# Mutating a minibinder against a carboxymuconolactone decarboxylase-like protein

The target is a protein containing a carboxymuconolactone decarboxylase-like domain. Its site is mostly helical and mixes hydrophobic, polar and charged side chains.

Target sequence: MTSVNLGEQHPSVYQNLMMLDAGVKAALETAGVDPLLVELVKIRVSQLNGCAFCLRLHTRAALAKGESADRLAVVAAWWESQYFSDKERAALALAEQVTALAVPDRRAWDDGSLTDVQVSAIGWLATVMNAWNRVAITSHYPVAP

Starting minibinder, 79 residues: GPTAEEAKKEAFELLEELEEMLEETASADEILEEEDKIDDLALVFAEVEGNFTKEEVEEFSKKMWKVEMKLFEVIDELL

Backbone model:
């Protein structure tokens, strides 16, 4: 009872984030972004931010959608692996730059593998996922065995 | 279209239906359906919230937050 839950204290603010999230999901679908790639981006952002709750949630979601354990095991080092397509590598690089903001090398993801609308949708996905990580971490969401 | 009062009533009825579904969730297919309904309801709310009082927005939002927390519990138990 000593932690503060952001959604409990400000449910209307939480609702606004849910509305933004739903809009981003729709944009990703319209842009033709593979649902498995959406989960990979969420997982990578959660790794970078250290959000255990979101890591477990999206790892389970990815596996339920047919992702392989081998690909998940190496996504944290995706640049050293041949498991990821040019589109997946571009999306992961973009998500890392949105999250870190300290690495301004746009050529890592701007290689033509993604259309402009896909770049925008994935950029929004990474942005919203960063917000969700912070909500979960700050609210001390439990991650029990 | 529906009147403001009809739209508001419908949004709360969908929310109540979702609350009931979550109490009996037993499969991954049902989880996917519930996720879609949560997303749809968030978008419905965005279109009609101008017709809600401040108190109704707070009530709806608190229930939506609880629904999201329950979904996380169900996912944790079933997946």
């Amino acid at each position: 009872m000593t932690s503060v839950n952001l959604g409990e204290q400000h449910p209307s603010v939480y609702q606004n984030l849910m509305m933004l999230d739903a809009g981003v999901k729709a944009a990703l679908e319209t842009a033709g972004v593979d649902p498995l790639l959406v989960e990979l981006v969420k997982i990578r952002v959660s790794q970078l931010n250290g959000c255990a709750f979101c890591l477990r949630l999206h790892t389970r979601a990815a596996l339920a959608k047919g992702e392989s354990a081998d690909r998940l095991a190496v996504v944290a080092a995706w640049w050293e692996s041949q498991y990821f397509s040019d589109k997946e590598r571009a999306a992961l690089a973009l998500a890392e730059q949105v999250t870190a903001l300290a690495v301004p090398d746009r050529r890592a993801w701007d290689d033509g593998s993604l259309t402009d609308v896909q770049v925008s949708a994935i950029g929004w996905l990474a942005t919203v996922m960063n917000a969700w990580n912070r909500v979960a971490i700050t609210s001390h969401y439990p991650v029990a065995p | 279209g529906p009147t403001a009062e009809e739209a508001k009533k419908e949004a709360f009825e969908l929310l109540e239906e979702l609350e009931e579904m979550l109490e009996e969730t037993a499969s991954a297919d049902e989880i996917l359906e519930e996720e879609d309904k949560i997303d749809d309801l968030a978008l419905v709310f965005a279109e009609v919230e101008g017709n809600f009082t401040k108190e109704e927005v707070e009530e709806f939002s608190k229930k939506m937050w609880k629904v999201e927390m329950k979904l996380f519990e169900v996912i944790d138990e079933l997946l």

All structures and binding outcomes here come from computation, not experiment. Each variant mutates the template, the best binder design so far.

## Asp39→Ser

Problem: Binder Asp39, on helix 2, forms a salt bridge with target Lys25 but lies near target Asp21. What does removing its charge do?

Solution: The variant ranks higher and becomes the template. Ser39 only grazes target Ala22 and Lys25, so relief from repulsion probably outweighs the lost bridge.

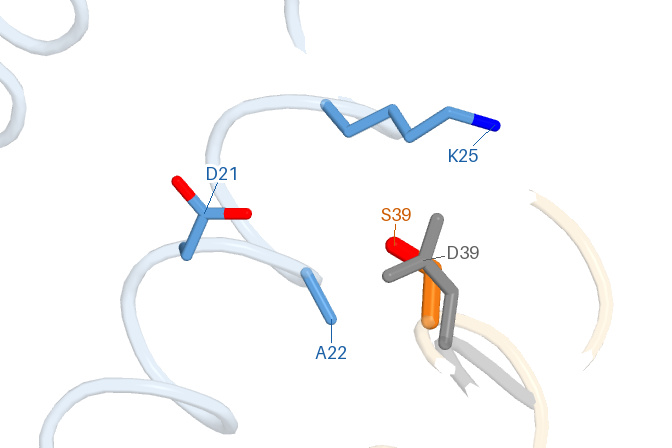
Asp39→Ser, with the old side chain gray, the new one orange, and target Asp21, Ala22 and Lys25 blue. Each close-up shows one of several predicted models, with close polar atoms joined by dashes; only those that persist from model to model count as bonds in the text.

## Asp36→Arg/Phe45→Gln/Glu58→Ser

Problem: On binder helix 2, Asp36 pairs with target Lys25, and Phe45 covers target Gln15 and Met19. On helix 3, Glu58 grazes target Pro11 and Ser12. How do these replacements fare?

Solution: They rank far lower, and the template stays. No reliable binding geometry emerges. Placing arginine opposite a lysine may contribute.

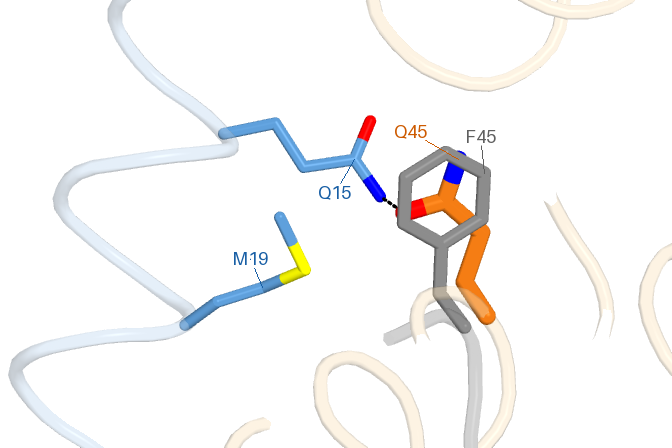
Phe45→Gln beside target Gln15 and Met19.

## Ser61→Thr/Lys62→Gly/Phe72→Ala

Problem: Along binder helix 3, Ser61 touches target Pro11 and Ser12, Lys62 touches target Pro11, and Phe72 meets target Phe53 and Leu57. What follows from changing all three?

Solution: A much weaker binder is expected, so it is dropped. Its placement is uncertain. Alanine may leave the hydrophobic patch uncovered, and glycine may loosen the helix.

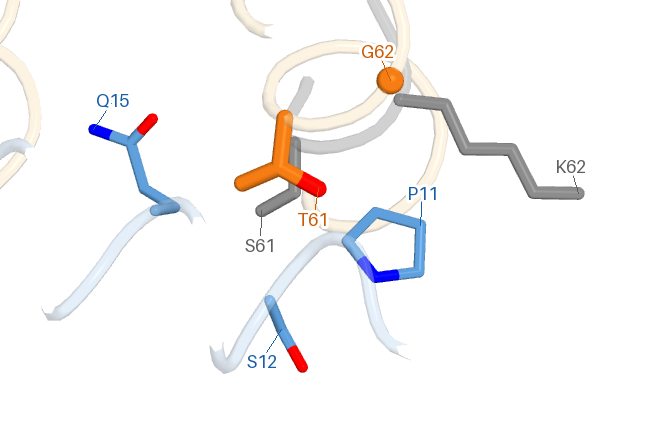
Ser61→Thr/Lys62→Gly near target Pro11, Ser12 and Gln15.

## Phe45→Leu/Ser61→Gln/Asp76→Glu

Problem: Binder Phe45 rests on target Gln15 and Met19, and Ser61 on target Pro11 and Ser12. Asp76, late in helix 3, forms salt bridges with target Arg56 and Arg60. Does resizing them matter?

Solution: The variant ranks far lower and is discarded. It has no dependable docked position. Longer side chains might fit poorly at 61 or 76.

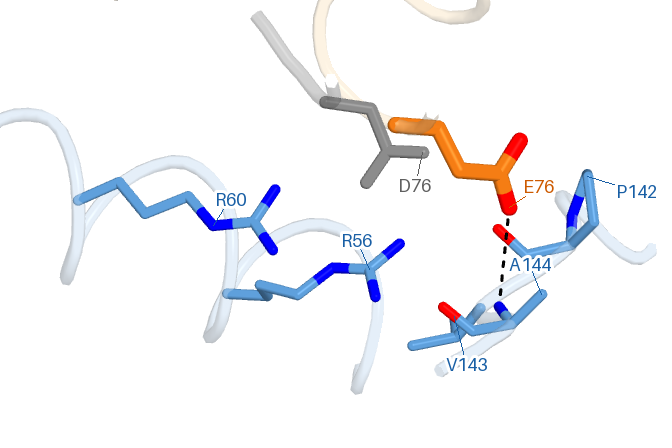
Asp76→Glu with target Arg56, Arg60, Pro142, Val143 and Ala144.

## Leu32→Tyr/Trp65→Asp/Phe72→Trp

Problem: Binder Leu32, on helix 2, touches target Lys65. Trp65, on helix 3, lies against target Asn5, Gly7, Glu8 and Tyr14, and Phe72 against target Phe53 and Leu57. What is the combined effect?

Solution: The set is predicted to destabilize the complex greatly and is not kept. New contacts cannot be trusted, but trading a ring for an acid near target Glu8 is a plausible cause.

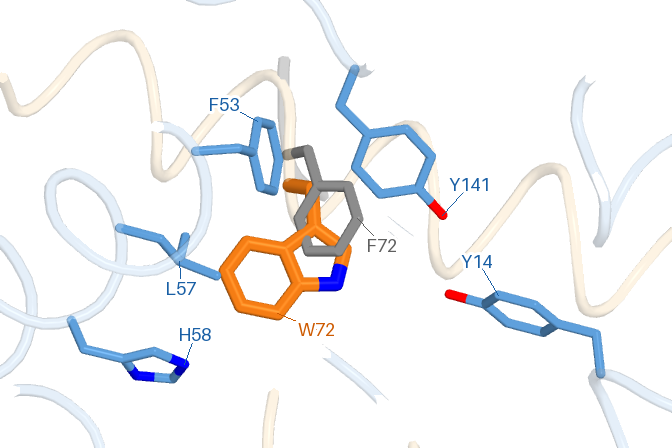
Phe72→Trp, overlaid on the earlier design's pose, with target Tyr14, Phe53, Leu57, His58 and Tyr141.

## Ala42→Asn

Problem: Binder Ala42, on helix 2, sits against target Met18 and Met19. How does an amide fare here?

Solution: The ranking is about the same, and the template stays. Asn42 keeps both contacts and hydrogen-bonds to target Gln15, perhaps only repaying the cost of shedding water.

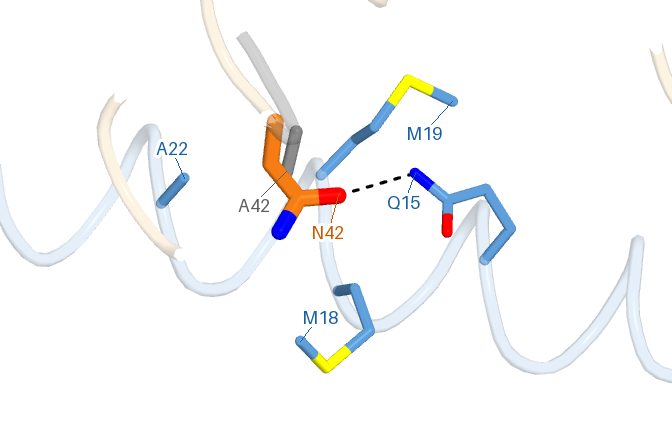
Ala42→Asn among target Gln15, Met18, Met19 and Ala22.

## Asp36→Glu/Asp76→Gly/Leu79→Val

Problem: Binder Asp36 pairs with target Lys25, and Asp76 with target Arg56 and Arg60. The binder's terminal Leu79 touches target Arg60 and Ala64. What do these mutations do?

Solution: The variant ranks far lower and is dropped. Glu36 and Gly76 make only faint contact, while Val79 retains target Arg60. The lost salt bridges probably explain much of the decline.

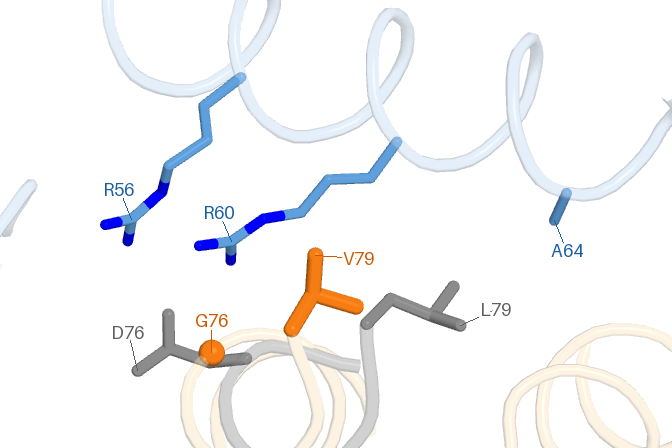
Asp76→Gly/Leu79→Val facing target Arg56, Arg60 and Ala64.

## Glu68→Asn

Problem: Binder Glu68, on helix 3, leans on target Tyr14. What does a shorter, neutral residue change?

Solution: Predicted binding holds about level, leaving the template in place. Asn68 hydrogen-bonds to target Tyr14 and touches target Met18, while binder Met69 reaches target Tyr141. Added contacts alone do not guarantee a gain.

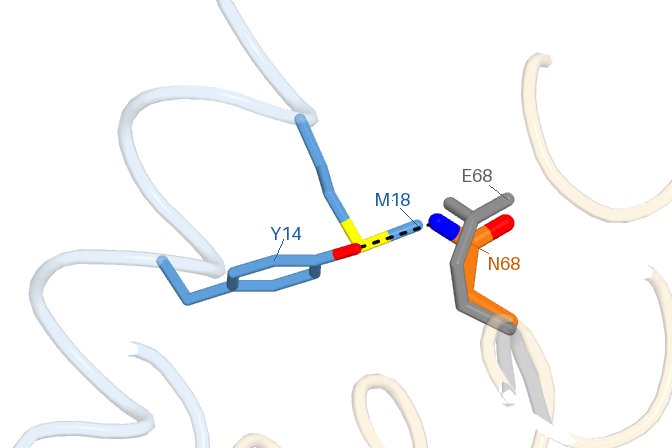
Glu68→Asn beside target Tyr14 and Met18.

## Leu32→Phe/Trp65→Phe/Glu68→Asn

Problem: Binder Leu32 touches target Lys65; Trp65 covers target Asn5, Gly7, Glu8 and Tyr14; Glu68 also meets that tyrosine. How does this combination rank?

Solution: It ranks higher, and all three mutations enter the template. Phe32 adds target Ala64, Phe65 keeps tryptophan's partners, and Asn68 again bonds to target Tyr14. Target Arg60 gains a backbone hydrogen bond with binder Asp76 but loses binder Leu79. Since Asn68 alone changes little, the benefit likely involves one or both phenylalanines.

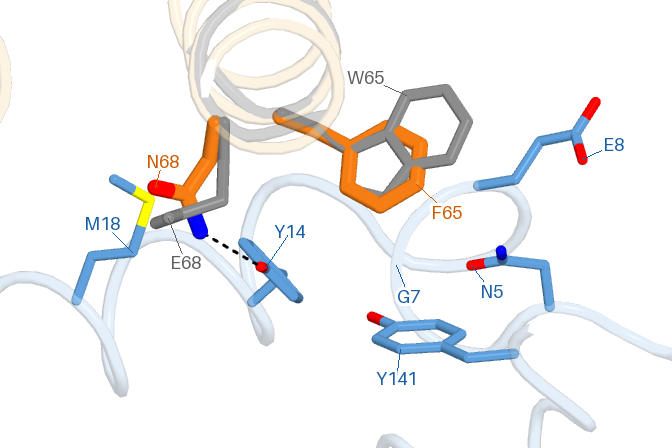
Trp65→Phe/Glu68→Asn with target Asn5, Gly7, Glu8, Tyr14, Met18 and Tyr141.

## Asp36→Ile/Ile75→Leu/Leu79→Arg

Problem: Binder Asp36 pairs with target Lys25, Ile75 on helix 3 meets target Leu57, and Leu79 touches target Ala64. What happens when they are replaced?

Solution: The variant is expected to be a much weaker binder and is set aside. The Lys25 bridge disappears, Leu75 makes scant contact, and binder Asn68 loses its hydrogen bond. Arg79 approaches target Arg56 and Arg60, probably adding repulsion.

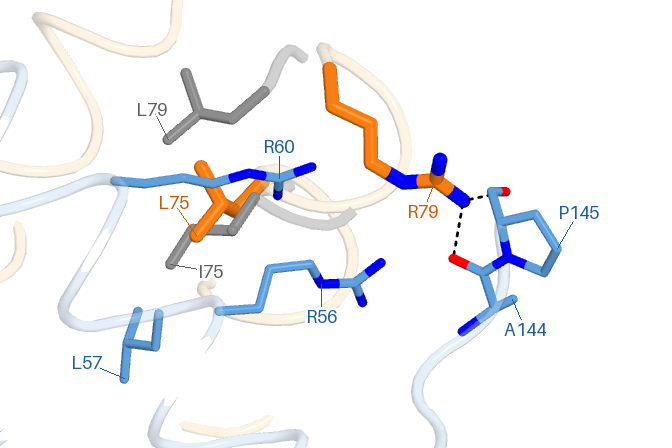
Ile75→Leu/Leu79→Arg near target Arg56, Leu57 and Arg60, with the old binder overlaid on the new pose.

## Phe32→Ile/Ile75→Leu/Leu79→Met

Problem: Binder Phe32 lies on target Ala64 and Lys65, Ile75 on target Leu57, and Leu79 on target Ala64. How do other hydrophobic residues compare?

Solution: They rank far lower, so the template stands. Leu75 keeps target Leu57 and Met79 meets target Arg60, but Ile32 has no lasting contact and binder Asp76 loses its backbone hydrogen bond. Shape seems to matter beyond hydrophobicity.

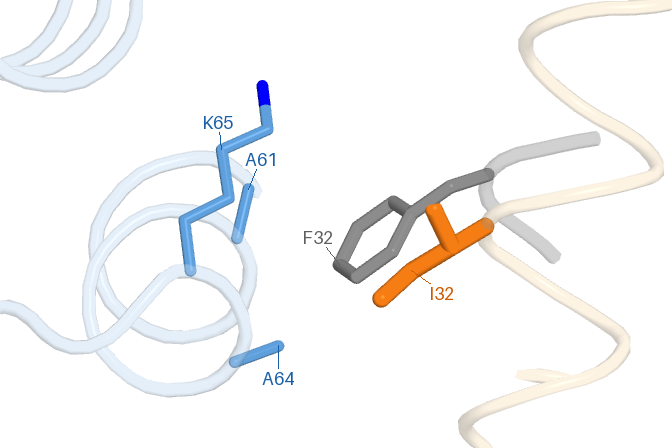
Phe32→Ile opposite target Ala61, Ala64 and Lys65.

## Phe65→Tyr

Problem: Binder Phe65 contacts target Asn5, Gly7, Glu8 and Tyr14. What does adding a hydroxyl do?

Solution: Predicted stability hardly moves, and Phe65 stays. Tyr65 hydrogen-bonds to target Asn5 and keeps the other contacts, suggesting that the shared packing matters most.

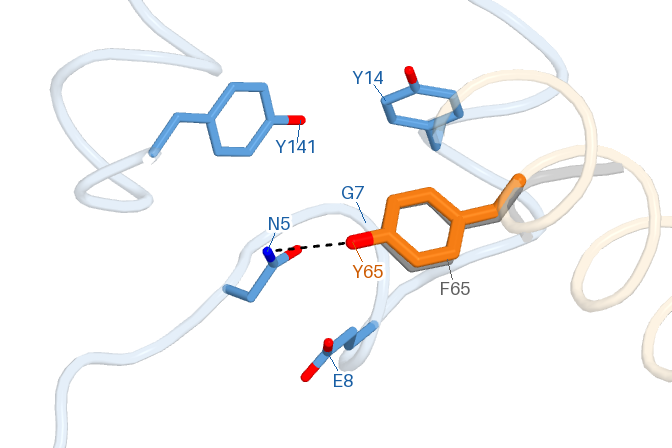
Phe65→Tyr with target Asn5, Gly7, Glu8, Tyr14 and Tyr141.

## Phe60→Arg

Problem: Binder Phe60, on helix 3, only brushes target Gln15. How does arginine compare?

Solution: It is predicted to destabilize the complex and is not kept. Arg60 of the binder still brushes Gln15, but binder Phe45 loses target Gln15 and Met19. Phe60 may hold that ring in position.

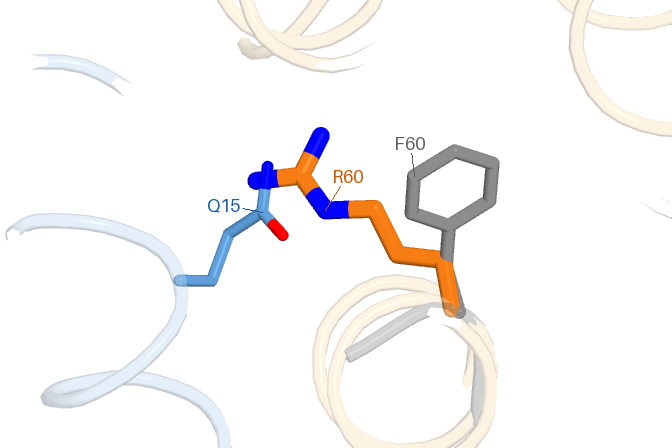
Phe60→Arg near target Gln15.

## Ala42→Asn/Val44→Ile/Glu49→Ile

Problem: On binder helix 2, Ala42 touches target Met19, Glu49 grazes it, and Val44 has no consistent target partner. What results from mutating them together?

Solution: A stronger binder is expected, and it becomes the template. Asn42 hydrogen-bonds to target Gln15 and meets target Met18, while neither isoleucine adds target contacts. Binder Phe60 now rests on target Gln15, and binder Leu79 regains target Arg60. The isoleucines may adjust helix packing, but no mutation can be credited alone.

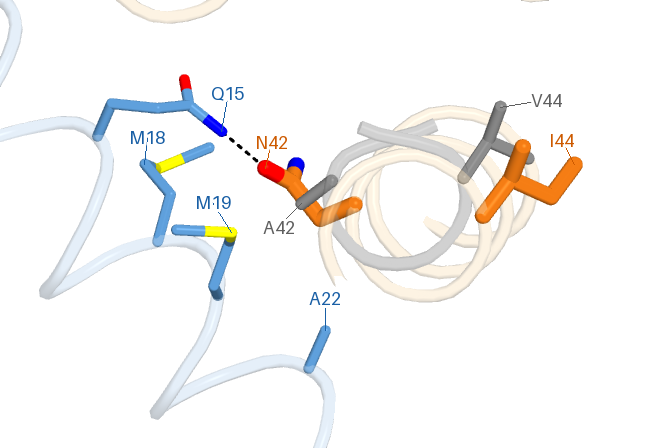
Ala42→Asn/Val44→Ile with target Gln15, Met18, Met19 and Ala22.

## Phe45→Tyr/Ser61→Tyr/Asp76→Gln

Problem: Binder Phe45 covers target Gln15 and Met19; Ser61 touches target Pro11, Ser12 and Gln15; Asp76 bridges target Arg56 and Arg60. Where does this variant rank?

Solution: It ranks far lower and is discarded. Both tyrosines keep their predecessors' partners, but Gln76 offers only hydrogen bonds, and binder Ala46 and Lys62 lose contact. Lost charge pairing and added bulk are plausible causes.

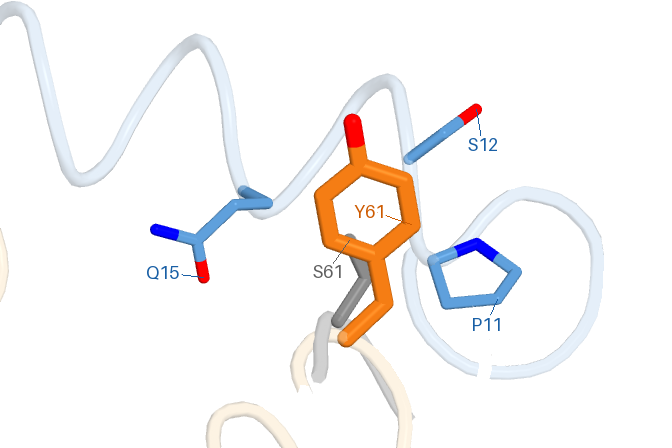
Ser61→Tyr against target Pro11, Ser12 and Gln15.

## Ala46→Gly/Phe65→Leu/Leu79→Trp

Problem: Binder Ala46, on helix 2, touches target Met19; Phe65 covers target Gly7, Glu8 and Tyr14; Leu79 meets target Arg60 and Ala64. What does redistributing bulk do?

Solution: The variant roughly ties with the template, which stays. Gly46 nearly loses target Met19, Leu65 keeps the ring's partners, and Trp79 adds target Ala61. Gains and losses may cancel.

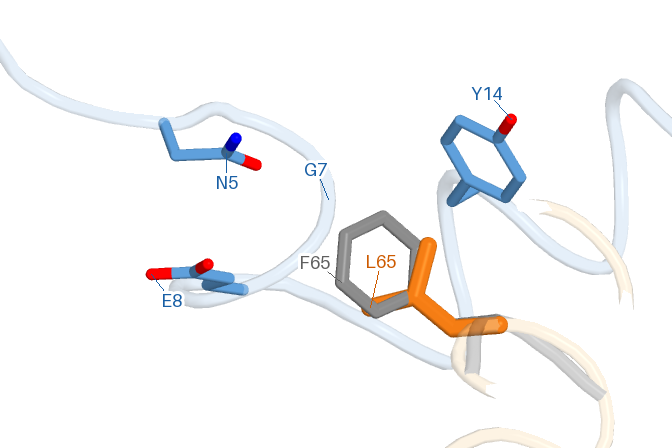
Phe65→Leu beside target Asn5, Gly7, Glu8 and Tyr14.

## Glu19→Arg

Problem: Binder Glu19, on helix 1, has no persistent target contact. What does reversing its charge do?

Solution: Expected binding is essentially unchanged, and Glu19 stays. Arg19 also finds no partner, probably because it lies outside the interface.

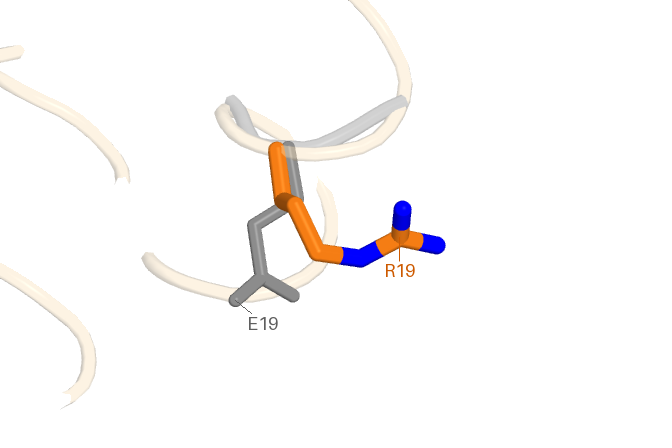
Glu19→Arg, with no target residue close enough to draw.

## Phe72→Trp

Problem: Binder Phe72 rests on target Phe53 and Leu57. How does the larger ring fare alone?

Solution: It ranks about equally and is not adopted. Trp72 additionally reaches target Trp132 and Tyr141, without evident benefit. This tolerance suggests that the earlier decline with Trp72 involves its companions, Tyr32 or Asp65.

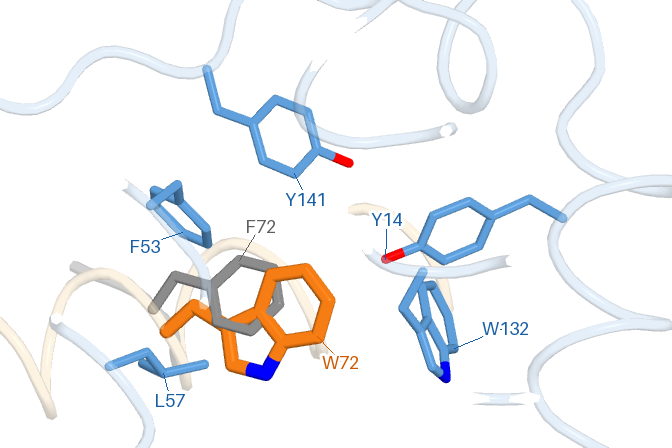
Phe72→Trp among target Tyr14, Phe53, Leu57, Trp132 and Tyr141.

## Phe45→Ile/Glu58→Gln/Leu79→Met

Problem: Binder Phe45 covers target Gln15 and Met19, Glu58 grazes target Pro11 and Ser12, and Leu79 meets target Arg60 and Ala64. What is the net effect?

Solution: Little change in stability is predicted, and the template remains. Ile45 keeps target Met19, Met79 keeps target Arg60, and Gln58 stays peripheral. New contacts from binder Leu43 to target Ala26 and binder Ile49 to target Met19 may offset those lost.

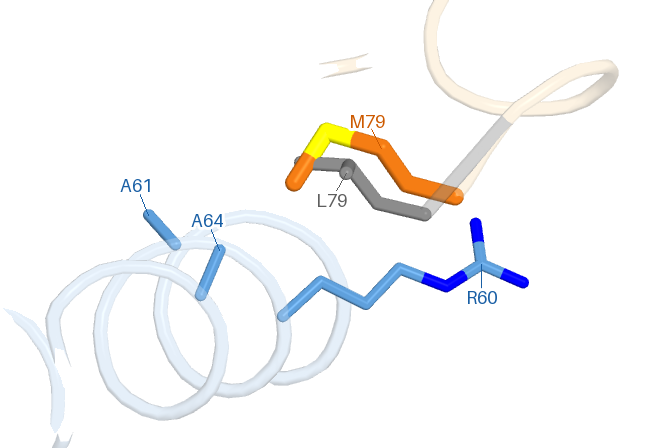
Leu79→Met near target Arg60, Ala61 and Ala64.

## What this target wants from a binder

The best design carries Leu32→Phe/Asp39→Ser/Ala42→Asn/Val44→Ile/Glu49→Ile/Trp65→Phe/Glu68→Asn. It ranks far higher than the start, with a confidently predicted interface.

Final sequence: GPTAEEAKKEAFELLEELEEMLEETASADEIFEEEDKISDLNLIFAEVIGNFTKEEVEEFSKKMFKVNMKLFEVIDELL

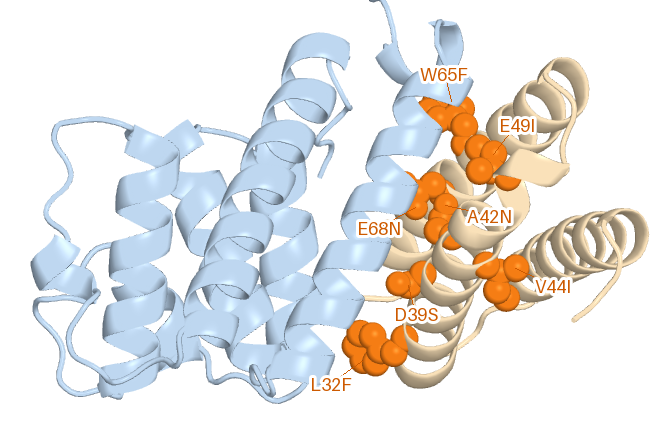
The final complex, with the target pale blue, the binder pale orange, and side chains that differ from the start as orange spheres.

Binder helices 2 and 3 carry the interface. The predictions favor aspartate at binder positions 36 and 76, facing target Lys25 and target Arg56 and Arg60 respectively, and neutral serine at 39, near target Asp21.

They also favor hydrophobic cover: binder Phe32 on target Ala64 and Lys65, Phe45 or perhaps isoleucine on target Met19, an aromatic at 72 on target Phe53 and Leu57, and Ile75 alongside. Binder position 65 accepts phenylalanine, tyrosine and apparently leucine, while Phe60 seems to give indirect support. Asparagines at 42 and 68 hydrogen-bond to target Gln15 and Tyr14, though neither raises the ranking alone.

The predictions disfavor arginine at binder position 60. They also argue against replacing Asp36 or Asp76, even with glutamate, enlarging Ser61, or placing an acid at 65, alanine at 72, leucine at 75 or arginine at 79. These latter warnings are less certain because they come from combined mutations.